Student: The target is the PA14 domain of probable beta-glucosidase J from Emericella nidulans: TGERGYTFRVYTEPATYEDRQPVDVLHMTNSCAFLMDYSHPKISGDTYYATLEGRFEPTESGVYELGLTVAGTGLLYIDGELVIDNKTKQRHGTSFFGIGTVEERGERYLEAGRQHHVFVEYSTAPTSNLKHHGVVSFGPGGVRLGGCRKLDAETAIKQAV

The starting design is a 94-residue minibinder: SRRQIRELREAVERLIEILGESPELEEFEREVMEAAENGEDRVATRIIIKELVRRGLLSNEELGEIVDAYERNAGKDPIEFAIDLLELVLRRNQ

Predicted structure:
Amino acid sequence: TGERGYTFRVYTEPATYEDRQPVDVLHMTNSCAFLMDYSHPKISGDTYYATLEGRFEPTESGVYELGLTVAGTGLLYIDGELVIDNKTKQRHGTSFFGIGTVEERGERYLEAGRQHHVFVEYSTAPTSNLKHHGVVSFGPGGVRLGGCRKLDAETAIKQAV
Amino acid sequence: SRRQIRELREAVERLIEILGESPELEEFEREVMEAAENGEDRVATRIIIKELVRRGLLSNEELGEIVDAYERNAGKDPIEFAIDLLELVLRRNQ
């Protein structure tokens, strides 16, 4: 694939805050960030907001099935269009060792030879839709992207978004 | 399984041997083993990962790569993963 890595930017303010500036920038070699016991002097407590951003240039045009798994909330945009909403109504899964969601999926037509913008708006802030009753979880955040071309799913063509 | 729990305890005790015994590590071992023995395998694994990251034995960047690999192998046993992770760290510190 054309994946060179993704940039994970951490903020103390939600995405709705005008002119927010990141307090930390992390460079990922793949599309999975799992931040156990992450801390930064400017972040107090367990709540932070983040973005995961990168480019994906497919070798073949077609409809791709994309996936987004979070420990927290996440919205996946491709070329500025929302493709996966893993925030509004979430389904609890076993990902990230029991604190994450099932993988939510979405489809998007992608063109070969073009760099598509991949953008995730992420937060560790809790929602009413995903709770761990009787379990206290401090600190970990996680976001994982997946994807493959829909026509090639049975041939096991690997894709990294 | 009883075998996995024994292997987990042995791996944890080897880690403590390298780090040096302390009340904090005794509590860490107690918490891990209590969770595992109660069938809370994912909890036990999270406690181990947190301790390894806190002590600088595993970076958050490489944790993302390792976790992504294990989750792509659907159904990987959390205790087996924890043992594999401890063994990785133990080898690095020899």

How does it sit on the target?

Tutor: All structures and effects here come from computation, not experiment. The binder mainly uses helices 3 and 4. Its Arg42, Thr45, Arg46, Ile49, Val67 and Phe81 gather around Phe97 in a target loop. Binder Leu63 and Val67 cover target Phe34, while binder Arg46, Asn60 and Glu71 hydrogen-bond to the target backbone. Each mutant is compared with its parent, the best design so far.

Student: Tell me whether Asn60→Ile, Glu61→Ser and Val67→Glu in the binder affect binding.

Tutor: They seem to: predicted binding weakens greatly, and no reliable pose emerges. Isoleucine lacks the amide that Asn60 offers target Met36, and glutamate puts a charge where Val67 meets target Phe34, Phe96 and Phe97. Either could be costly.

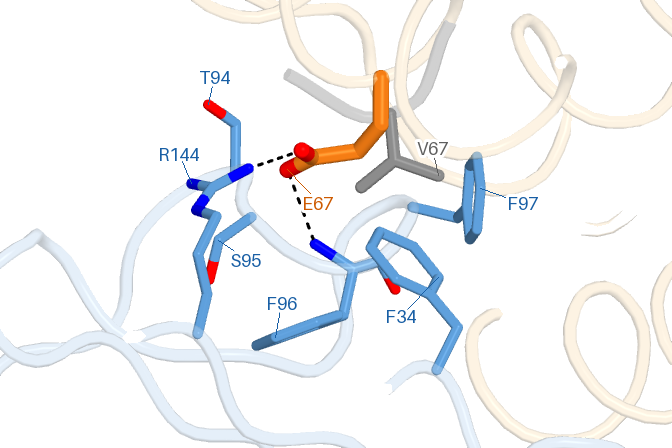
Val67→Glu near target Phe34, Phe96 and Phe97, with the old binder overlaid on the new pose, the old side chain gray, the new orange and target residues blue. In every panel, a dashed line is a polar contact in that particular model; the text goes by what most predictions agree on, which may be fewer bonds.

Student: Estimate whether Gly64→Val, Asp68→Trp and Glu71→Ser improve, impair or maintain binding.

Tutor: They likely impair it severely, leaving the binder's placement uncertain. Gly64 lies close to target Asn30, Cys32 and Phe34, where valine may not fit. Serine may also be too short to replace Glu71's hydrogen bond to the target Phe96 backbone.

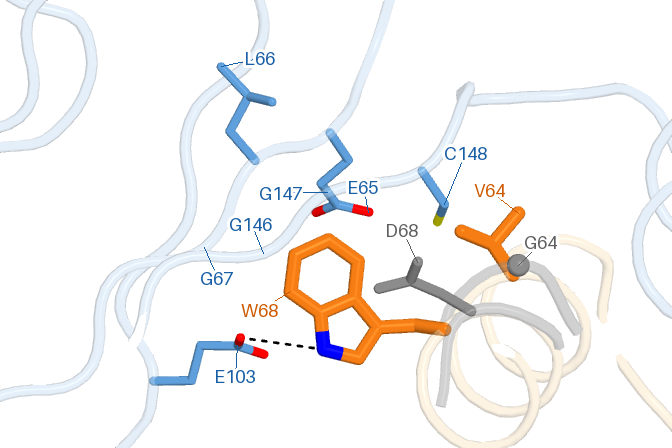
Asp68→Trp and Gly64→Val with target Glu65, Leu66, Glu103 and Cys148, the old binder overlaid on the new pose.

Student: Do Arg42→Tyr and Asn60→Gln reduce binding?

Tutor: No, they are predicted to increase it, and this mutant becomes the parent. Tyr42 keeps arginine's contacts with target Thr94 and Phe97 and adds Gly98, perhaps because a flat ring suits that loop. Gln60, still an amide, preserves the bond to the target Met36 backbone. Neither substitution can be credited alone.

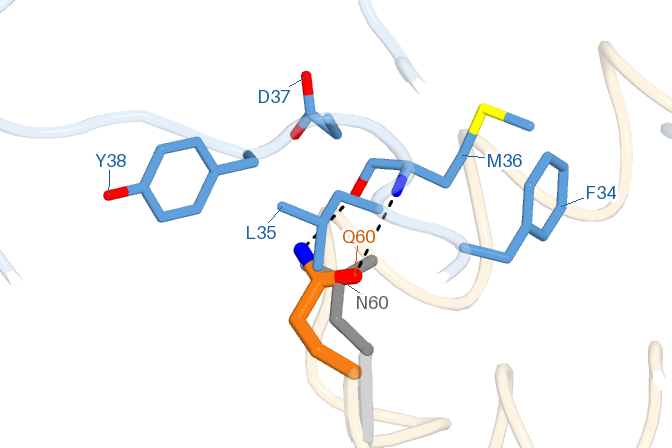
Asn60→Gln beside target Leu35 and Met36.

Student: Could you say whether Asp68→Glu with Glu80→Gln is a favourable change?

Tutor: No, it is predicted to be unfavourable. The longer Glu68 rests against target Cys32 and Arg144 but lacks aspartate's salt bridge to that arginine. Binder Gln60 also loses its bond to target Met36, which may contribute. Position 80 has no lasting target contact in either form.

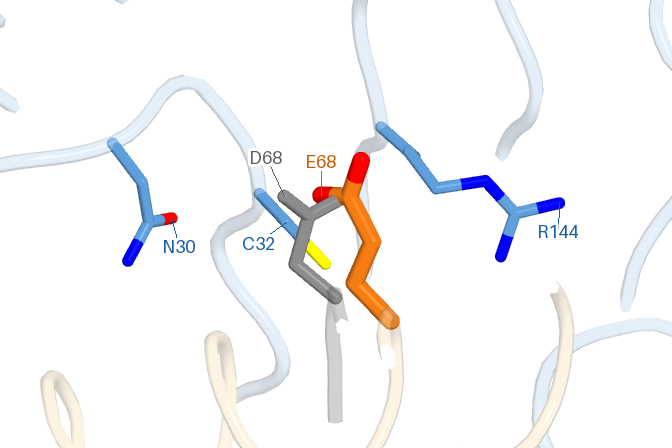
Asp68→Glu with target Asn30, Cys32 and Arg144.

Student: Would Ile49→Ala, Gln60→Asn and Glu65→Gln compromise the binder's hold?

Tutor: Unlikely; the modelled hold stays about the same, so the parent is kept. The smaller Ala49 leaves target Met36 but still touches Phe97, and Gln65 drops the hydrogen bond to target Thr29. Asn60 adds packing against target Phe34 and Met36, possibly offsetting those losses.

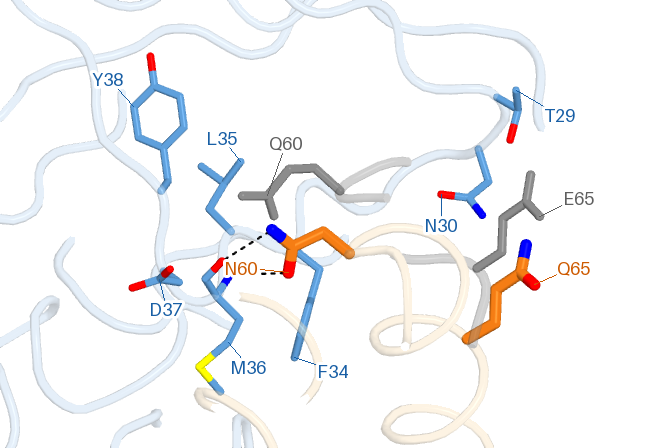
Gln60→Asn and Glu65→Gln with target Thr29, Asn30, Phe34 and Met36.

Student: Tell me whether Thr45→Tyr, Arg72→Asp and Phe81→Tyr affect binding.

Tutor: They seem to: computed binding falls sharply, with no dependable pose. Removing Arg72's positive charge near target Arg144 looks helpful in principle. However, Thr45 and Phe81 both touch target Phe97, and enlarging them may crowd out its ring.

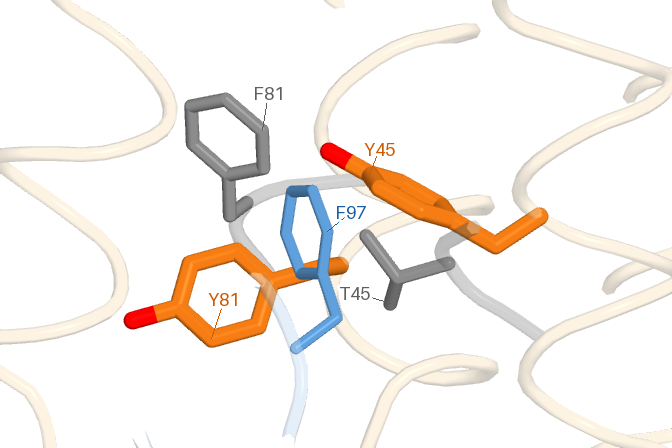
Thr45→Tyr and Phe81→Tyr around target Phe97.

Student: Estimate what Gln60→Trp, Gly64→Asn and Glu71→Asp do to binding.

Tutor: They likely impair it greatly, and the complex cannot be modelled with confidence. Tryptophan replaces the amide beside target Met36, asparagine adds bulk near target Cys32, and aspartate shortens the reach toward target Phe96. Crowding along helix 4 is one plausible cause.

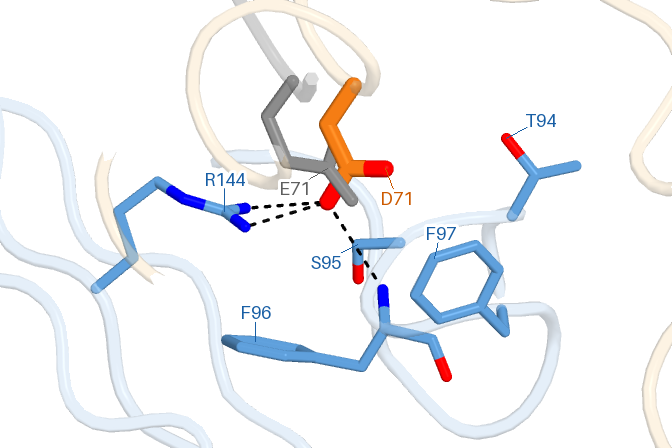
Glu71→Asp near target Ser95, Phe96 and Arg144.

Student: Do Tyr42→Leu, Leu63→Ala and Glu65→Ser reduce binding?

Tutor: Yes, predicted binding drops steeply, and no convincing arrangement is found. In the parent, Tyr42 lies along the target's Phe97 loop, Leu63 covers target Phe34 and Glu65 bonds to target Thr29. Losing leucine's hydrophobic cover may matter, but all three side chains shrink together.

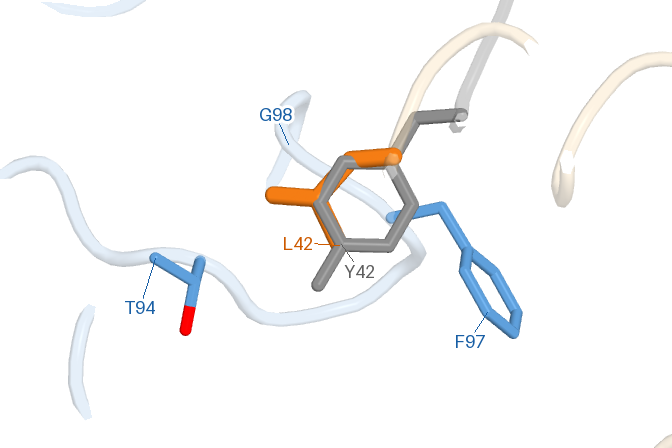
Tyr42→Leu with target Thr94, Phe97 and Gly98.

Student: Is Val67→Tyr with Asp68→Trp favourable for binding?

Tutor: It is predicted to be neutral, so the parent stays. Tyr67 remains among the target's phenylalanines and adds a hydrogen bond to the Phe96 backbone. Trp68 trades the salt bridge with target Arg144 for packing, and binder Arg54 loses its bridge to target Asp37. These positions apparently have room for large rings, without net benefit.

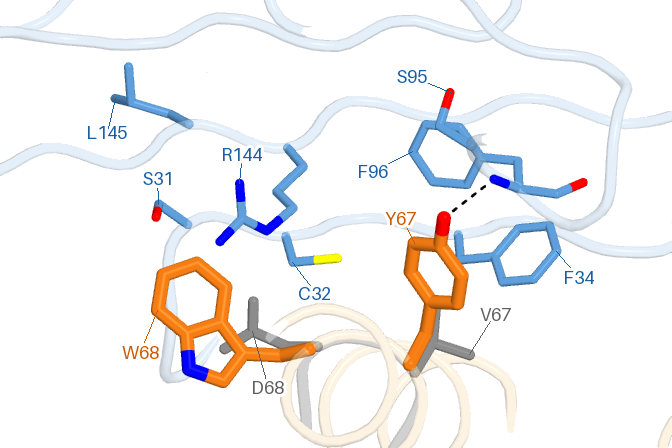
Val67→Tyr and Asp68→Trp with target Cys32, Phe34, Phe96 and Arg144.

Student: Would Glu17→Arg, Tyr42→Asn and Gln60→Asn compromise the hold?

Tutor: Unlikely; the hold is expected to tighten, and this mutant becomes the parent. Asn42 retains only Phe97 of tyrosine's target partners, Asn60 matches glutamine's contacts, and position 17 stays off the interface. Binder Glu61 newly touches target Leu26, and binder Asp68 bonds to target Asn30, but the substituted residues' own contacts do not explain the gain.

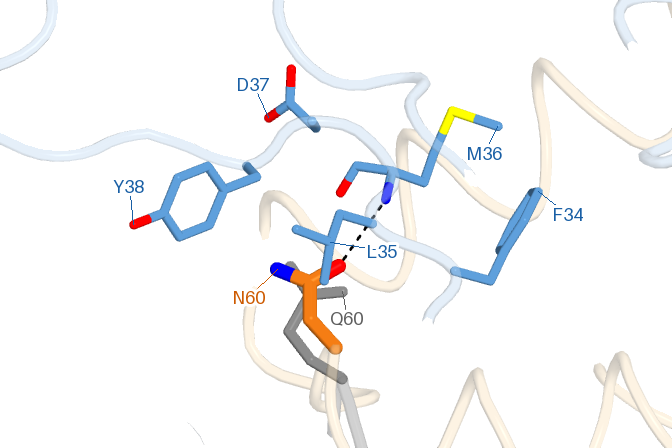
Gln60→Asn beside target Phe34, Leu35 and Met36.

Student: Tell me whether Arg46→Val and Lys50→Met affect binding.

Tutor: They seem to: predicted binding is far weaker, with no trustworthy pose. Arg46 spans target Met36, Phe97 and Ile99 and bonds to the Phe97 backbone, which a short, nonpolar valine probably cannot reproduce. Methionine also removes Lys50's positive charge beside target Asp37.

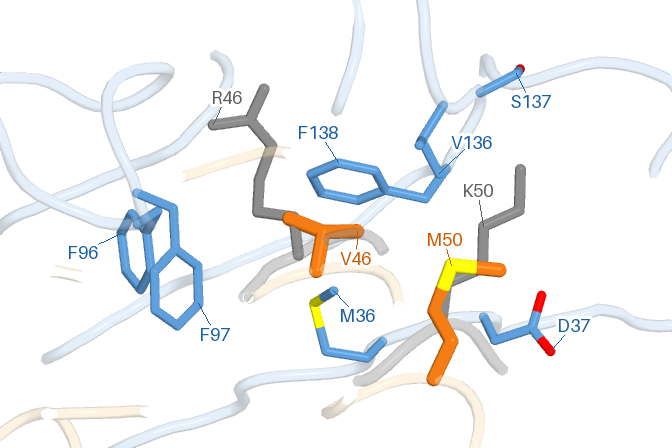
Arg46→Val and Lys50→Met with target Met36, Asp37 and Phe97.

Student: Estimate whether Glu71→Asp and Gly75→Arg improve, impair or maintain binding.

Tutor: They likely impair it. Asp71 keeps glutamate's contacts and even adds a salt bridge to target Arg144, but binder Asn60 loses its bond to target Met36. Position 75 has no steady target partner before or after. Replacing that flexible loop glycine might shift helix 4, though this is only an inference.

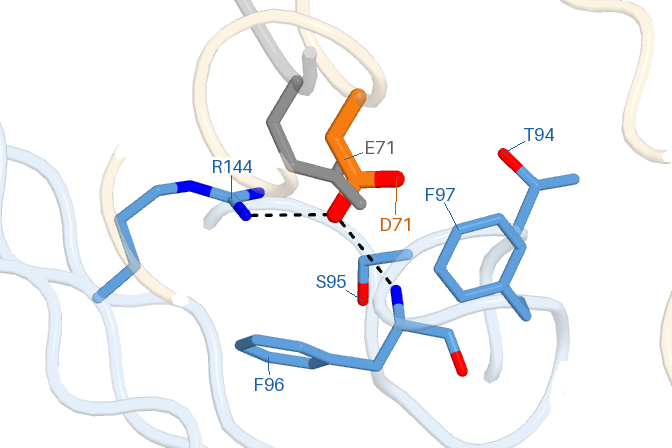
Glu71→Asp with target Ser95, Phe96 and Arg144.

Student: Do Lys50→Arg, Gly64→Ser and Asp68→Ile reduce binding?

Tutor: Yes, by a large margin in the prediction. Arg50 leaves target Met36 but bonds to the Ser137 backbone, and Ser64 bonds to the backbone of target Cys32 and Phe34. Nonpolar Ile68, however, loses both the hydrogen bond to target Asn30 and the bridge to Arg144. Those losses, or tight space at position 64, may outweigh the new bonds.

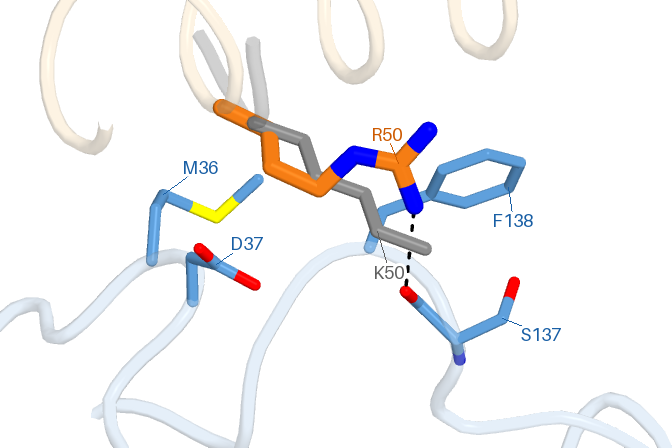
Lys50→Arg with target Met36, Asp37, Ser137 and Phe138.

Student: Could you say whether Asn42→Ala with Thr45→Val is favourable?

Tutor: No, it is computed to be unfavourable. Both positions still touch target Phe97, so simply making them less polar does not seem to help. Binder Arg46, Ile49 and Lys50 lose contact with target Met36, Phe34 and Asp37 respectively, suggesting that helix 3 sits differently.

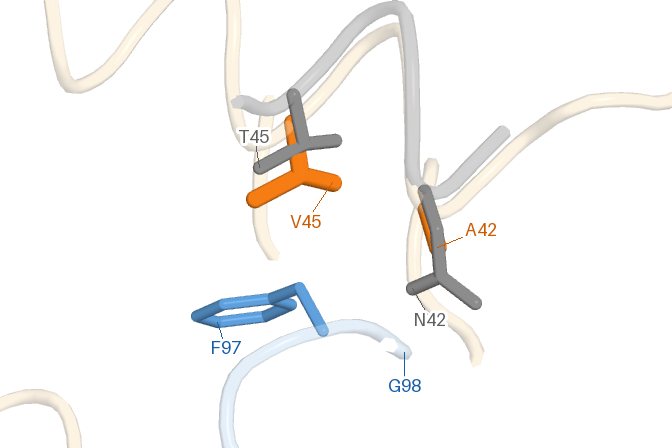
Asn42→Ala and Thr45→Val beside target Phe97 and Gly98.

Student: Would Ile49→Ala, Glu71→Asp and Lys76→Arg compromise the hold?

Tutor: Unlikely; the modelled hold tightens, and all three are kept. Ala49 gives up target Phe34 and Met36 while retaining Phe97, and binder Asn60 now packs against the first two. Asp71 preserves the bond to the target Phe96 backbone and gains a salt bridge to Arg144. Position 76 remains off the interface. The bridge may help, but Asp71 also appears in poorer mutants and Ala49 in a neutral one, so the credit stays with the combination.

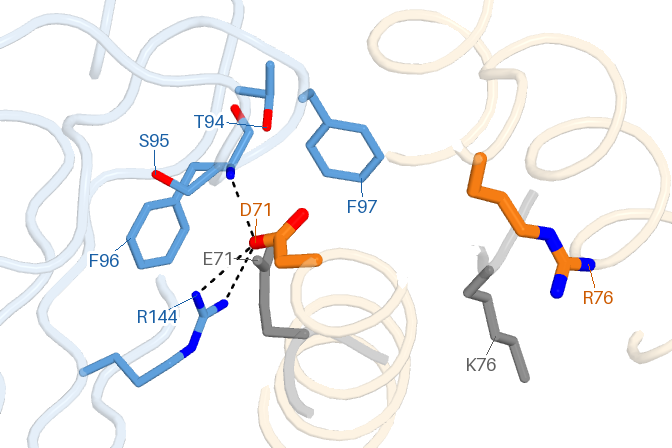
Glu71→Asp and Lys76→Arg with target Ser95, Phe96 and Arg144.

Student: Which design is best overall?

Tutor: That last mutant, with this sequence: SRRQIRELREAVERLIRILGESPELEEFEREVMEAAENGEDNVATRIIAKELVRRGLLSNEELGEIVDAYDRNAGRDPIEFAIDLLELVLRRNQ

It carries Glu17→Arg, Arg42→Asn, Ile49→Ala, Glu71→Asp and Lys76→Arg, with position 60 back to asparagine. Its predicted binding is far better than the starting design's, although confidence in the interface is moderate.

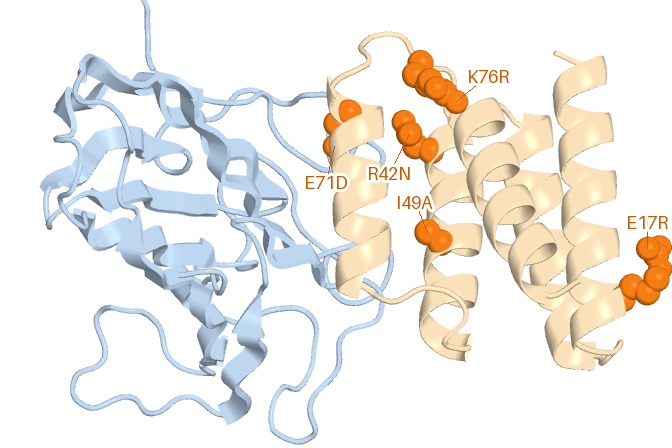
The whole final complex, with the target pale blue, the binder pale orange and side chains that differ from the start as orange spheres.

Student: What does this target want from a binder?

Tutor: The predictions favour a snug pocket for target Phe97, lined by binder Asn42, Thr45, Arg46, Ala49, Val67 and Phe81, with hydrophobic Leu63 and Val67 over target Phe34. They also favour hydrogen bonds to the target backbone from arginine at binder position 46, an amide at 60 and an acid at 71. Charges should be complementary, with binder Lys50 and Arg54 beside target Asp37, and binder Asp68 and Asp71 against target Arg144.

In the binder, the predictions discourage replacing Gly64, enlarging positions 45 and 81, putting a charge at 67, trimming Arg46 or Leu63, and making position 60 hydrophobic. Each caution is an inference, since every one of those substitutions comes with others.